Target, a DUF5069 domain-containing protein from Nitrospinaceae: MQVLDLTKEYPRSPKDSMCGLVHIPRMIDKARAFREHKLGEYIFPCPLDKLVLNFMRVDEIEFADKAYALSETAFAEWLEDTLKIKSAAEKEFINRQILGRKPDNEDRLKYFVDIRNRIDPSRTDIITWVGLLDLEEGH

Starting nanobody: QVQLQESGGGLVQAGGSLRLSCAASGNLSSILRVGWYRQAPGKEREFVAAIDIFLGTNYADSVKGRFTISRDNAKNTVYLQMNSLKPEDTAVYYCASVSRGYWGQGTQVTVSS

Predicted starting complex, target first:
Amino acid sequence: MQVLDLTKEYPRSPKDSMCGLVHIPRMIDKARAFREHKLGEYIFPCPLDKLVLNFMRVDEIEFADKAYALSETAFAEWLEDTLKIKSAAEKEFINRQILGRKPDNEDRLKYFVDIRNRIDPSRTDIITWVGLLDLEEGH
Amino acid sequence: QVQLQESGGGLVQAGGSLRLSCAASGNLSSILRVGWYRQAPGKEREFVAAIDIFLGTNYADSVKGRFTISRDNAKNTVYLQMNSLKPEDTAVYYCASVSRGYWGQGTQVTVSS
Repeated sequence: MQVLDLTKEYPRSPKDSMCGLVHIPRMIDKARAFREHKLGEYIFPCPLDKLVLNFMRVDEIEFADKAYALSETAFAEWLEDTLKIKSAAEKEFINRQILGRKPDNEDRLKYFVDIRNRIDPSRTDIITWVGLLDLEEGH
Repeated sequence: QVQLQESGGGLVQAGGSLRLSCAASGNLSSILRVGWYRQAPGKEREFVAAIDIFLGTNYADSVKGRFTISRDNAKNTVYLQMNSLKPEDTAVYYCASVSRGYWGQGTQVTVSS
């Protein structure tokens, strides 16, 4: 299995999904890189990763062990089984929480707007953290 | 375009301390993540520490508990406080934002025994 070197390349978009749950492909990239000391400046688990881990009832150690040990196909099989008890509505709810997460106070909004404007001030349509990550990473 | 410039390197005795600075020529708050890397002679460059805009941090095992990364967005600067230095910490230290492709030119740290 190839481990992406996040000191050189971007992880997958936070909007990518696996087994009906967003963010998972990105978390796999970061978790694998964490295990091989290739995480660089990325943080695992970050706040968005924690939302997913909490939903799955899986801690970051177990997630990283599975991501590192398994191929993408085998990981998807494990993930399907892990999410077996979750309804489609529950997955959609958490997906909306992740995809819709915004700055939640004036200081965070100021930082958000500063970052966006430094990259592309015309993109006033970007109002969520996942949108900002995609903008920064060119997704 | 943002440029990153390291300073604060030097010669220090084992057990001593040193603080590195990384100044951004643009607005540091426009950079979500900044990291420190180091490269010793004859070795590959390795990750040291990272900090994001929300002050989340990540450290290499070899420096955890001895080094502290911080950022002051108002001063447009990231810091690496290095305590309890060992000869094994001798390297050129770089600050970077890999996702943005920004790298500093490096500052030498030499720890003598």

Residues are numbered sequentially along each chain, not by an antibody scheme. The site combined target loops (Leu6 to Tyr10, and the stretch around Glu41) with helices carrying Tyr111, Asp114, Ile115, Arg118, Trp129 and Glu136. At the start, binder Arg33 formed salt bridges with target Glu136 and Glu137, while binder Tyr37, Ala50 and Val98 surrounded target Glu41.

All structures and outcomes here were computed, and none was measured experimentally. Each round mutated the baseline, the best binder up to that point.

## Round 1

Val34Leu/Ser99Leu changed a CDR1 residue that grazed target Glu41 and a CDR3 residue that grazed target Tyr10 and Glu41. Predicted affinity rose sharply, and the pair entered the baseline. Leu34 remained marginal, but Leu99 lay against target Thr7 to Tyr10 and Tyr42. The added nonpolar surface there probably helped, although the mutations were not separated.

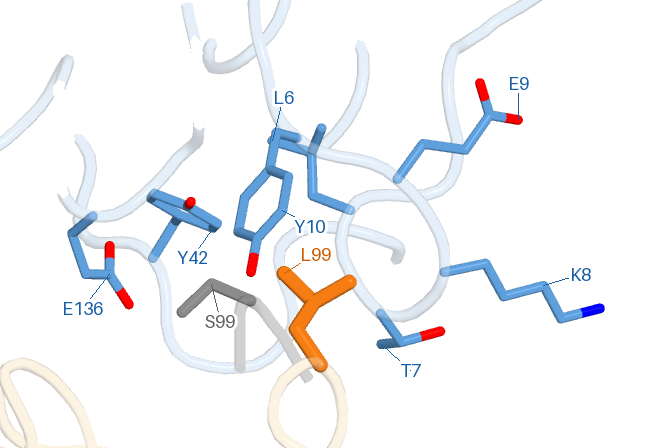
Ser99Leu near target Thr7 to Tyr10 and Tyr42, with the old side chain gray, the new one orange and target residues blue. Each close-up shows one of several predicted models, with close polar atoms joined by dashes; some don't hold up in repeat predictions, and the text doesn't count them.

## Round 2

Leu34Arg/Gly56Arg replaced residues in faint contact with target Glu41 and Ile43, respectively. The variant ranked far worse and was dropped. Arg56, in CDR2, reached target Cys46 and Pro47, but Arg34 found no salt bridge, and binder Arg33 lost its hydrogen bond to target Tyr42. Position 34 usually faces the nanobody core, where a charge would be costly.

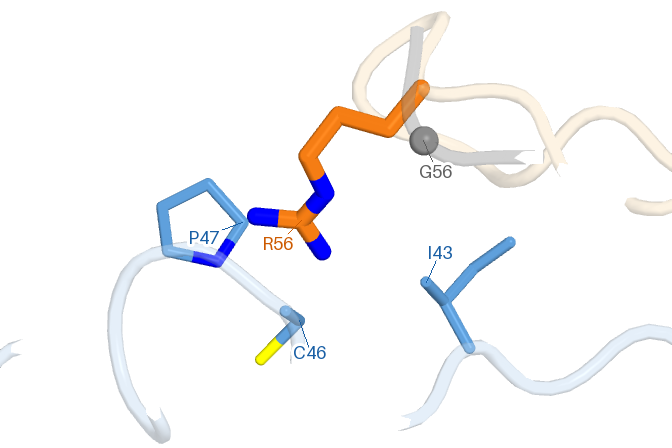
Gly56Arg with target Ile43, Cys46 and Pro47.

## Round 3

Ser97Lys lengthened a CDR3 residue that only brushed target Glu41. It was predicted to be beneficial and was kept. Lys97 formed a salt bridge with target Glu136, and CDR1 gained hydrogen bonds to target Asp114 and Arg118. Pairing with the glutamate plausibly outweighed losses elsewhere, including binder Leu99's contact with target Tyr42.

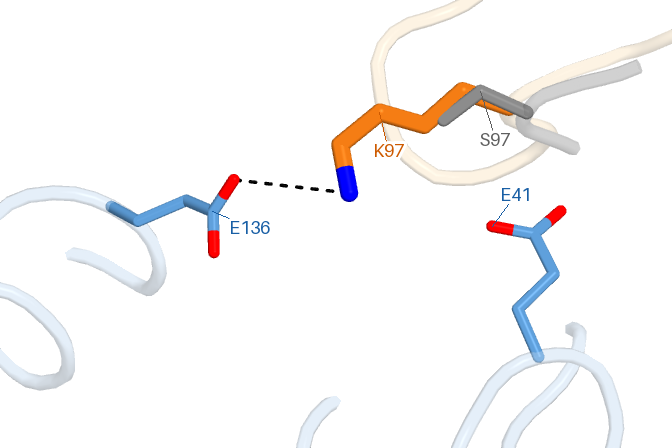
Ser97Lys with target Glu41 and Glu136.

## Round 4

In Ile31Thr/Asn58Trp, the CDR1 isoleucine had been at the fringe of target Ile115 and Arg118, and the CDR2 asparagine had hydrogen-bonded to the backbone of target Gly40. The result was a far poorer predicted binder, so the baseline stood. The complex could not be modelled reliably. Tryptophan may have been too bulky beside the loop, though threonine could also have contributed.

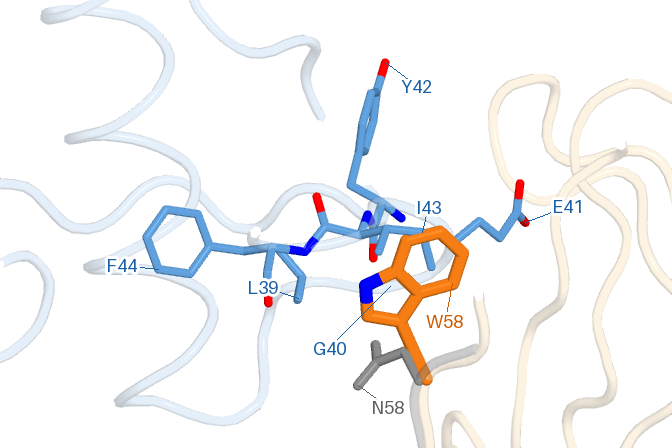
Asn58Trp, laid onto the earlier design's pose, beside target Leu39 to Phe44.

## Round 5

Ile31Leu/Asn58Gln revisited the same residues, one skimming target Ile115 and Arg118, the other bonded to target Gly40. Predicted affinity rose, and both mutations were carried forward. Leu31 met target Tyr111, while Gln58 rested on target Phe34 and Leu39 and hydrogen-bonded to the Phe44 backbone. The longer amide apparently kept a backbone partner while adding packing, but either mutation could have supplied the gain.

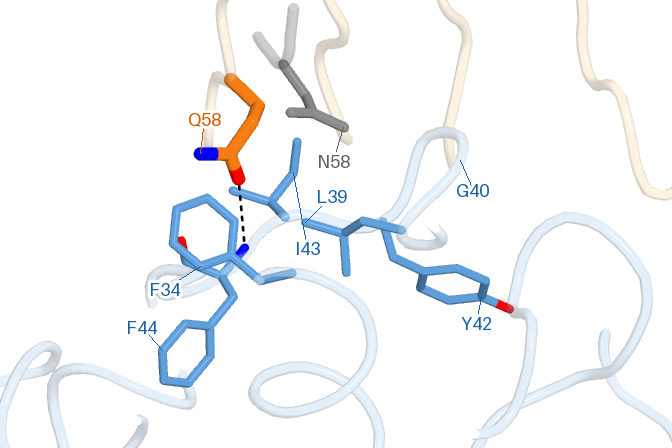
Asn58Gln with target Phe34, Leu39, Gly40 and Phe44.

## Round 6

Ala96Ser/Leu99Phe altered two CDR3 residues, the first barely reaching target Glu41 and the second lying along target Thr7 to Tyr10. The pair was predicted to be strongly deleterious and was discarded. Both new residues kept the old partners, while binder Arg71 lost a hydrogen bond to target Tyr111. These contacts did not readily explain so large a fall.

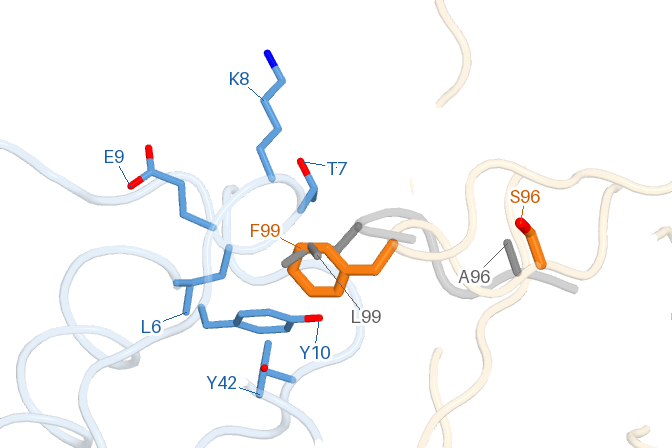
Ala96Ser/Leu99Phe with target Leu6 to Tyr10 and Tyr42.

## Round 7

Ala96Pro changed only the alanine at the edge of target Glu41. It ranked worse and was not kept. Pro96 was equally peripheral, but binder Tyr37 lost its hold on target Glu41, and the salt bridge from binder Lys97 to target Glu136 disappeared. Proline may have distorted the strand leading into CDR3.

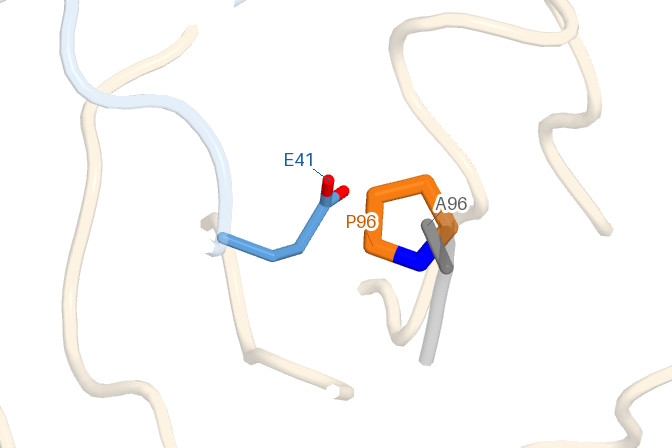
Ala96Pro with target Glu41.

## Round 8

Gly26Asn/Gly56Leu/Val98Gln touched all three CDRs. Gly26 had grazed target Arg118, and Gly56 target Ile43 and Pro47; Val98 had packed against target Thr7 and hydrogen-bonded through its backbone to Glu41. Predicted affinity fell steeply, leaving the baseline unchanged. Asn26 had no stable partner, Leu56 reached target Pro47, and Gln98 added a hydrogen bond to the target's Thr7 backbone. Elsewhere, binder Arg33, Ile53 and Phe54 each lost a contact, perhaps because replacing the glycines disturbed the loops.

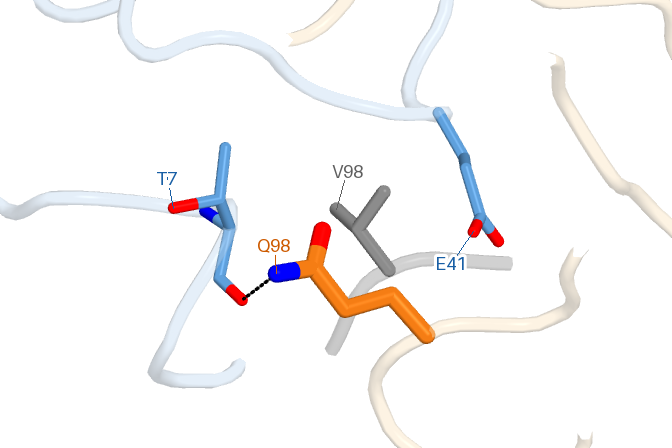
Val98Gln with target Thr7 and Glu41.

## Round 9

Leu31Val/Ala50His/Gln58Trp replaced the leucine on target Tyr111, the CDR2 alanine on target Glu41, and the glutamine contacting target Phe34, Leu39 and Phe44. This variant ranked far worse and was set aside. No trustworthy binding arrangement emerged. Two large rings may have crowded the Glu41 loop.

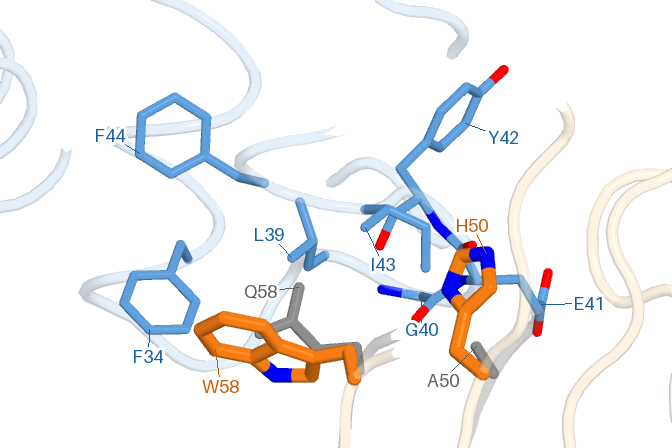
Ala50His/Gln58Trp, laid onto the earlier design's pose, with target Phe34 and Leu39 to Phe44.

## Round 10

Gly26Tyr/Leu34Val changed CDR1 residues that only brushed target Arg118 and Glu41, respectively. It was a poorer predicted binder and was not adopted. Both positions stayed marginal; binder Arg100 gained a hydrogen bond to target Tyr10, and binder Arg71 lost its bond to target Tyr111. The cost may have lain in CDR1's own shape or core packing.

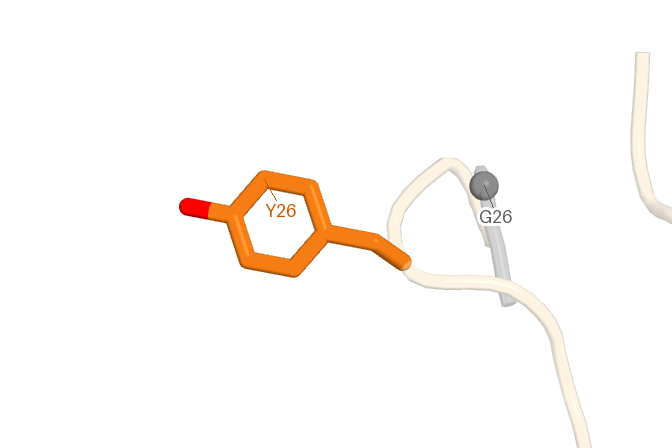
Gly26Tyr, with the old binder laid onto the new pose and no target residue close enough to draw.

## Round 11

Gly35Arg/Val98Tyr enlarged a CDR1 glycine just within reach of target Glu41 and the valine contacting target Thr7 and Glu41. Predicted affinity fell a long way, and neither mutation was retained. The modelled complex was too uncertain to read contacts from. Despite arginine's complementary charge, there was probably too little room around the glutamate.

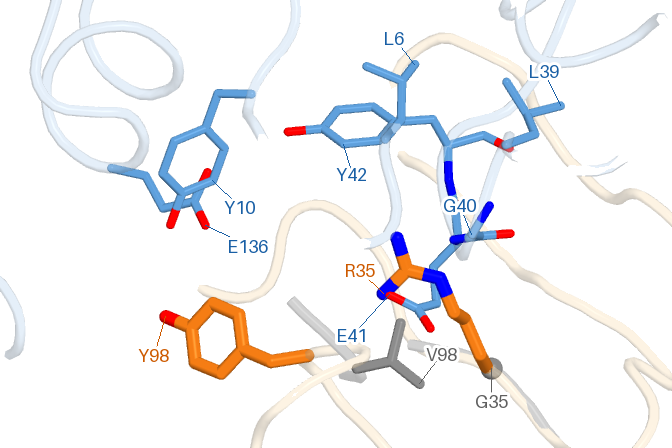
Gly35Arg/Val98Tyr, laid onto the earlier design's pose, near target Tyr10, Glu41 and Tyr42.

## Round 12

Gln58Asn/Lys97Ser/Arg100Asn restored two starting residues, giving up Gln58's contacts with target Phe34, Leu39 and Phe44 and Lys97's salt bridge to target Glu136. It also replaced a CDR3 arginine that skimmed target Tyr10 and Glu136. The combination ranked better and became the baseline. Asn58 regained the target's Gly40 backbone, Ser97 was marginal again, and Asn100 hydrogen-bonded to target Glu136. Binder Ser29 and Ser30 also engaged target Asp114. Asn100 may have taken over Lys97's role, though its effect was not isolated.

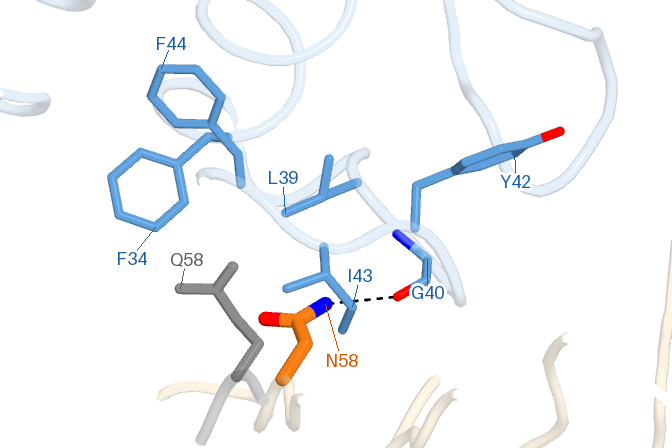
Gln58Asn with target Phe34, Leu39, Gly40 and Phe44.

## Round 13

Ile53Leu/Val98Asp changed the CDR2 isoleucine on target Tyr111 and the valine on target Thr7 and Glu41. The pair was predicted to be highly deleterious and was rejected. Leu53 additionally reached target Trp129. Asp98 kept the backbone bond but lost Thr7, and binder Asn100 and Tyr102 let go of target Glu136 and Arg118. A carboxylate near Glu41 may have displaced CDR3.

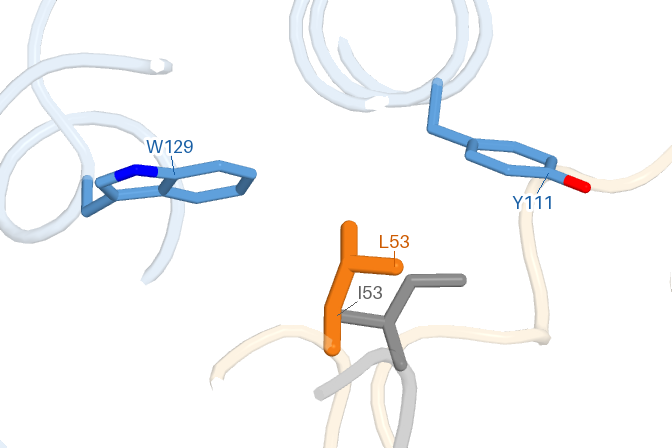
Ile53Leu with target Tyr111 and Trp129.

## Round 14

Arg33Thr/Asn100His replaced the salt-bridge and hydrogen-bond partners of target Glu136. Arg33 had also lain against target Glu41 and Tyr42, close to the like charge of Arg26. The variant was a much poorer predicted binder, and the baseline held. No dependable model of the complex resulted. Threonine, short and uncharged, probably could not stand in for arginine between these glutamates.

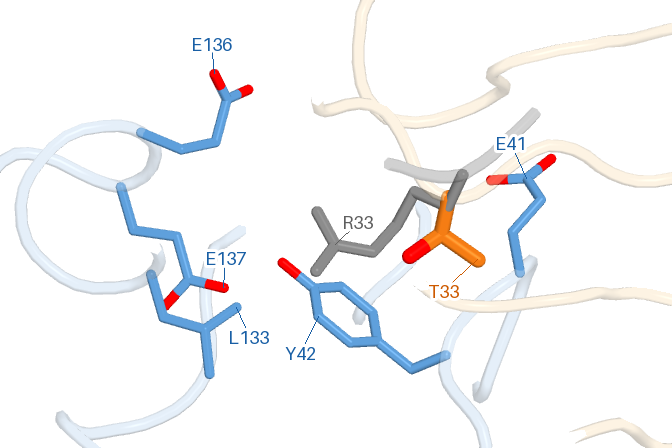
Arg33Thr with target Glu41, Tyr42, Glu136 and Glu137.

## Round 15

Asp52Met/Asn58Tyr changed the CDR2 residues that contacted target Ile43 and the Gly40 backbone. It ranked far worse and was dropped. Met52 covered target Tyr42 and Ile43, and Tyr58 covered target Phe34, Leu39 and Ile43 but made no backbone hydrogen bond. Binder Ser30 and Leu31 lost packing on target Asp114 and Arg118, suggesting that the added bulk shifted the nanobody.

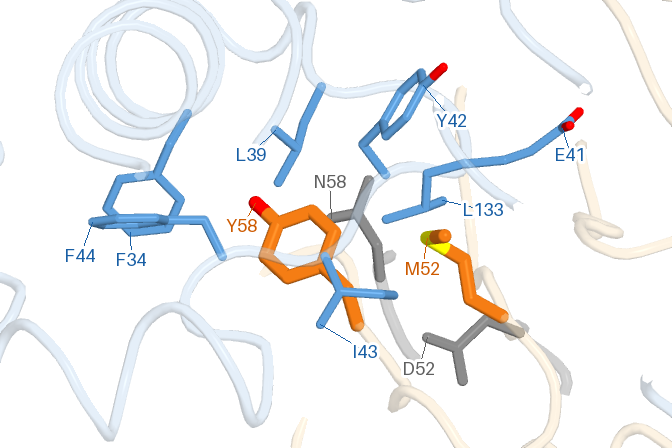
Asp52Met/Asn58Tyr with target Phe34, Leu39, Tyr42 and Ile43.

## Overall result

The round 12 design was best. It carried Ile31Leu/Val34Leu/Ser99Leu/Arg100Asn, ranked far better than the start and had a confidently predicted interface.

Final nanobody: QVQLQESGGGLVQAGGSLRLSCAASGNLSSLLRLGWYRQAPGKEREFVAAIDIFLGTNYADSVKGRFTISRDNAKNTVYLQMNSLKPEDTAVYYCASVLNGYWGQGTQVTVSS

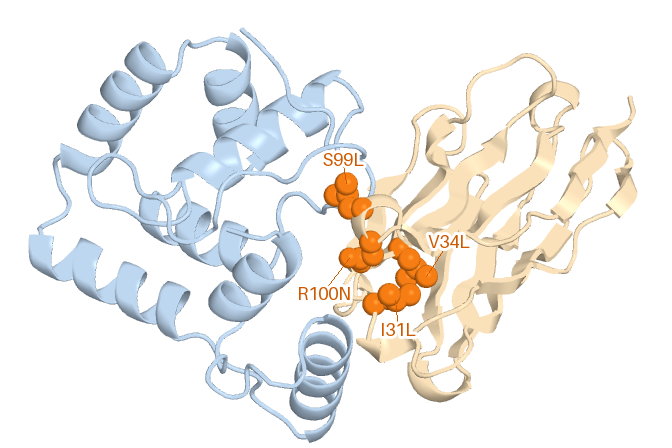
The final complex, with the target pale blue, the binder pale orange and side chains that differ from the start as orange spheres.

## What the target wants

The predictions favored leucine at binder position 99, against the target's Thr7 to Tyr10 loop. Around target Glu41 they favored keeping binder Tyr37 and the compact Gly35, Ala50, Ala96 and Val98. Target Glu136 was best served by binder Arg33 plus a CDR3 partner, either Asn100 or, earlier, Lys97. Binder position 58 suited an amide able to hydrogen-bond to the target backbone.

On the target's helices, binder Ser29 and Ser30 supplied hydrogen bonds to Asp114 and Arg118, while binder Leu31, Leu32, Ile53 and Phe54 supplied nonpolar packing. Leucine at binder position 34 was favored despite little target contact.

The predictions disfavored proline at binder position 96 and variants with aromatics at 58, bulk or charge crowding target Glu41, or replacements for binder Gly26, Gly56 or Arg33. Apart from the proline, these changes came in combinations, so individual blame remained uncertain.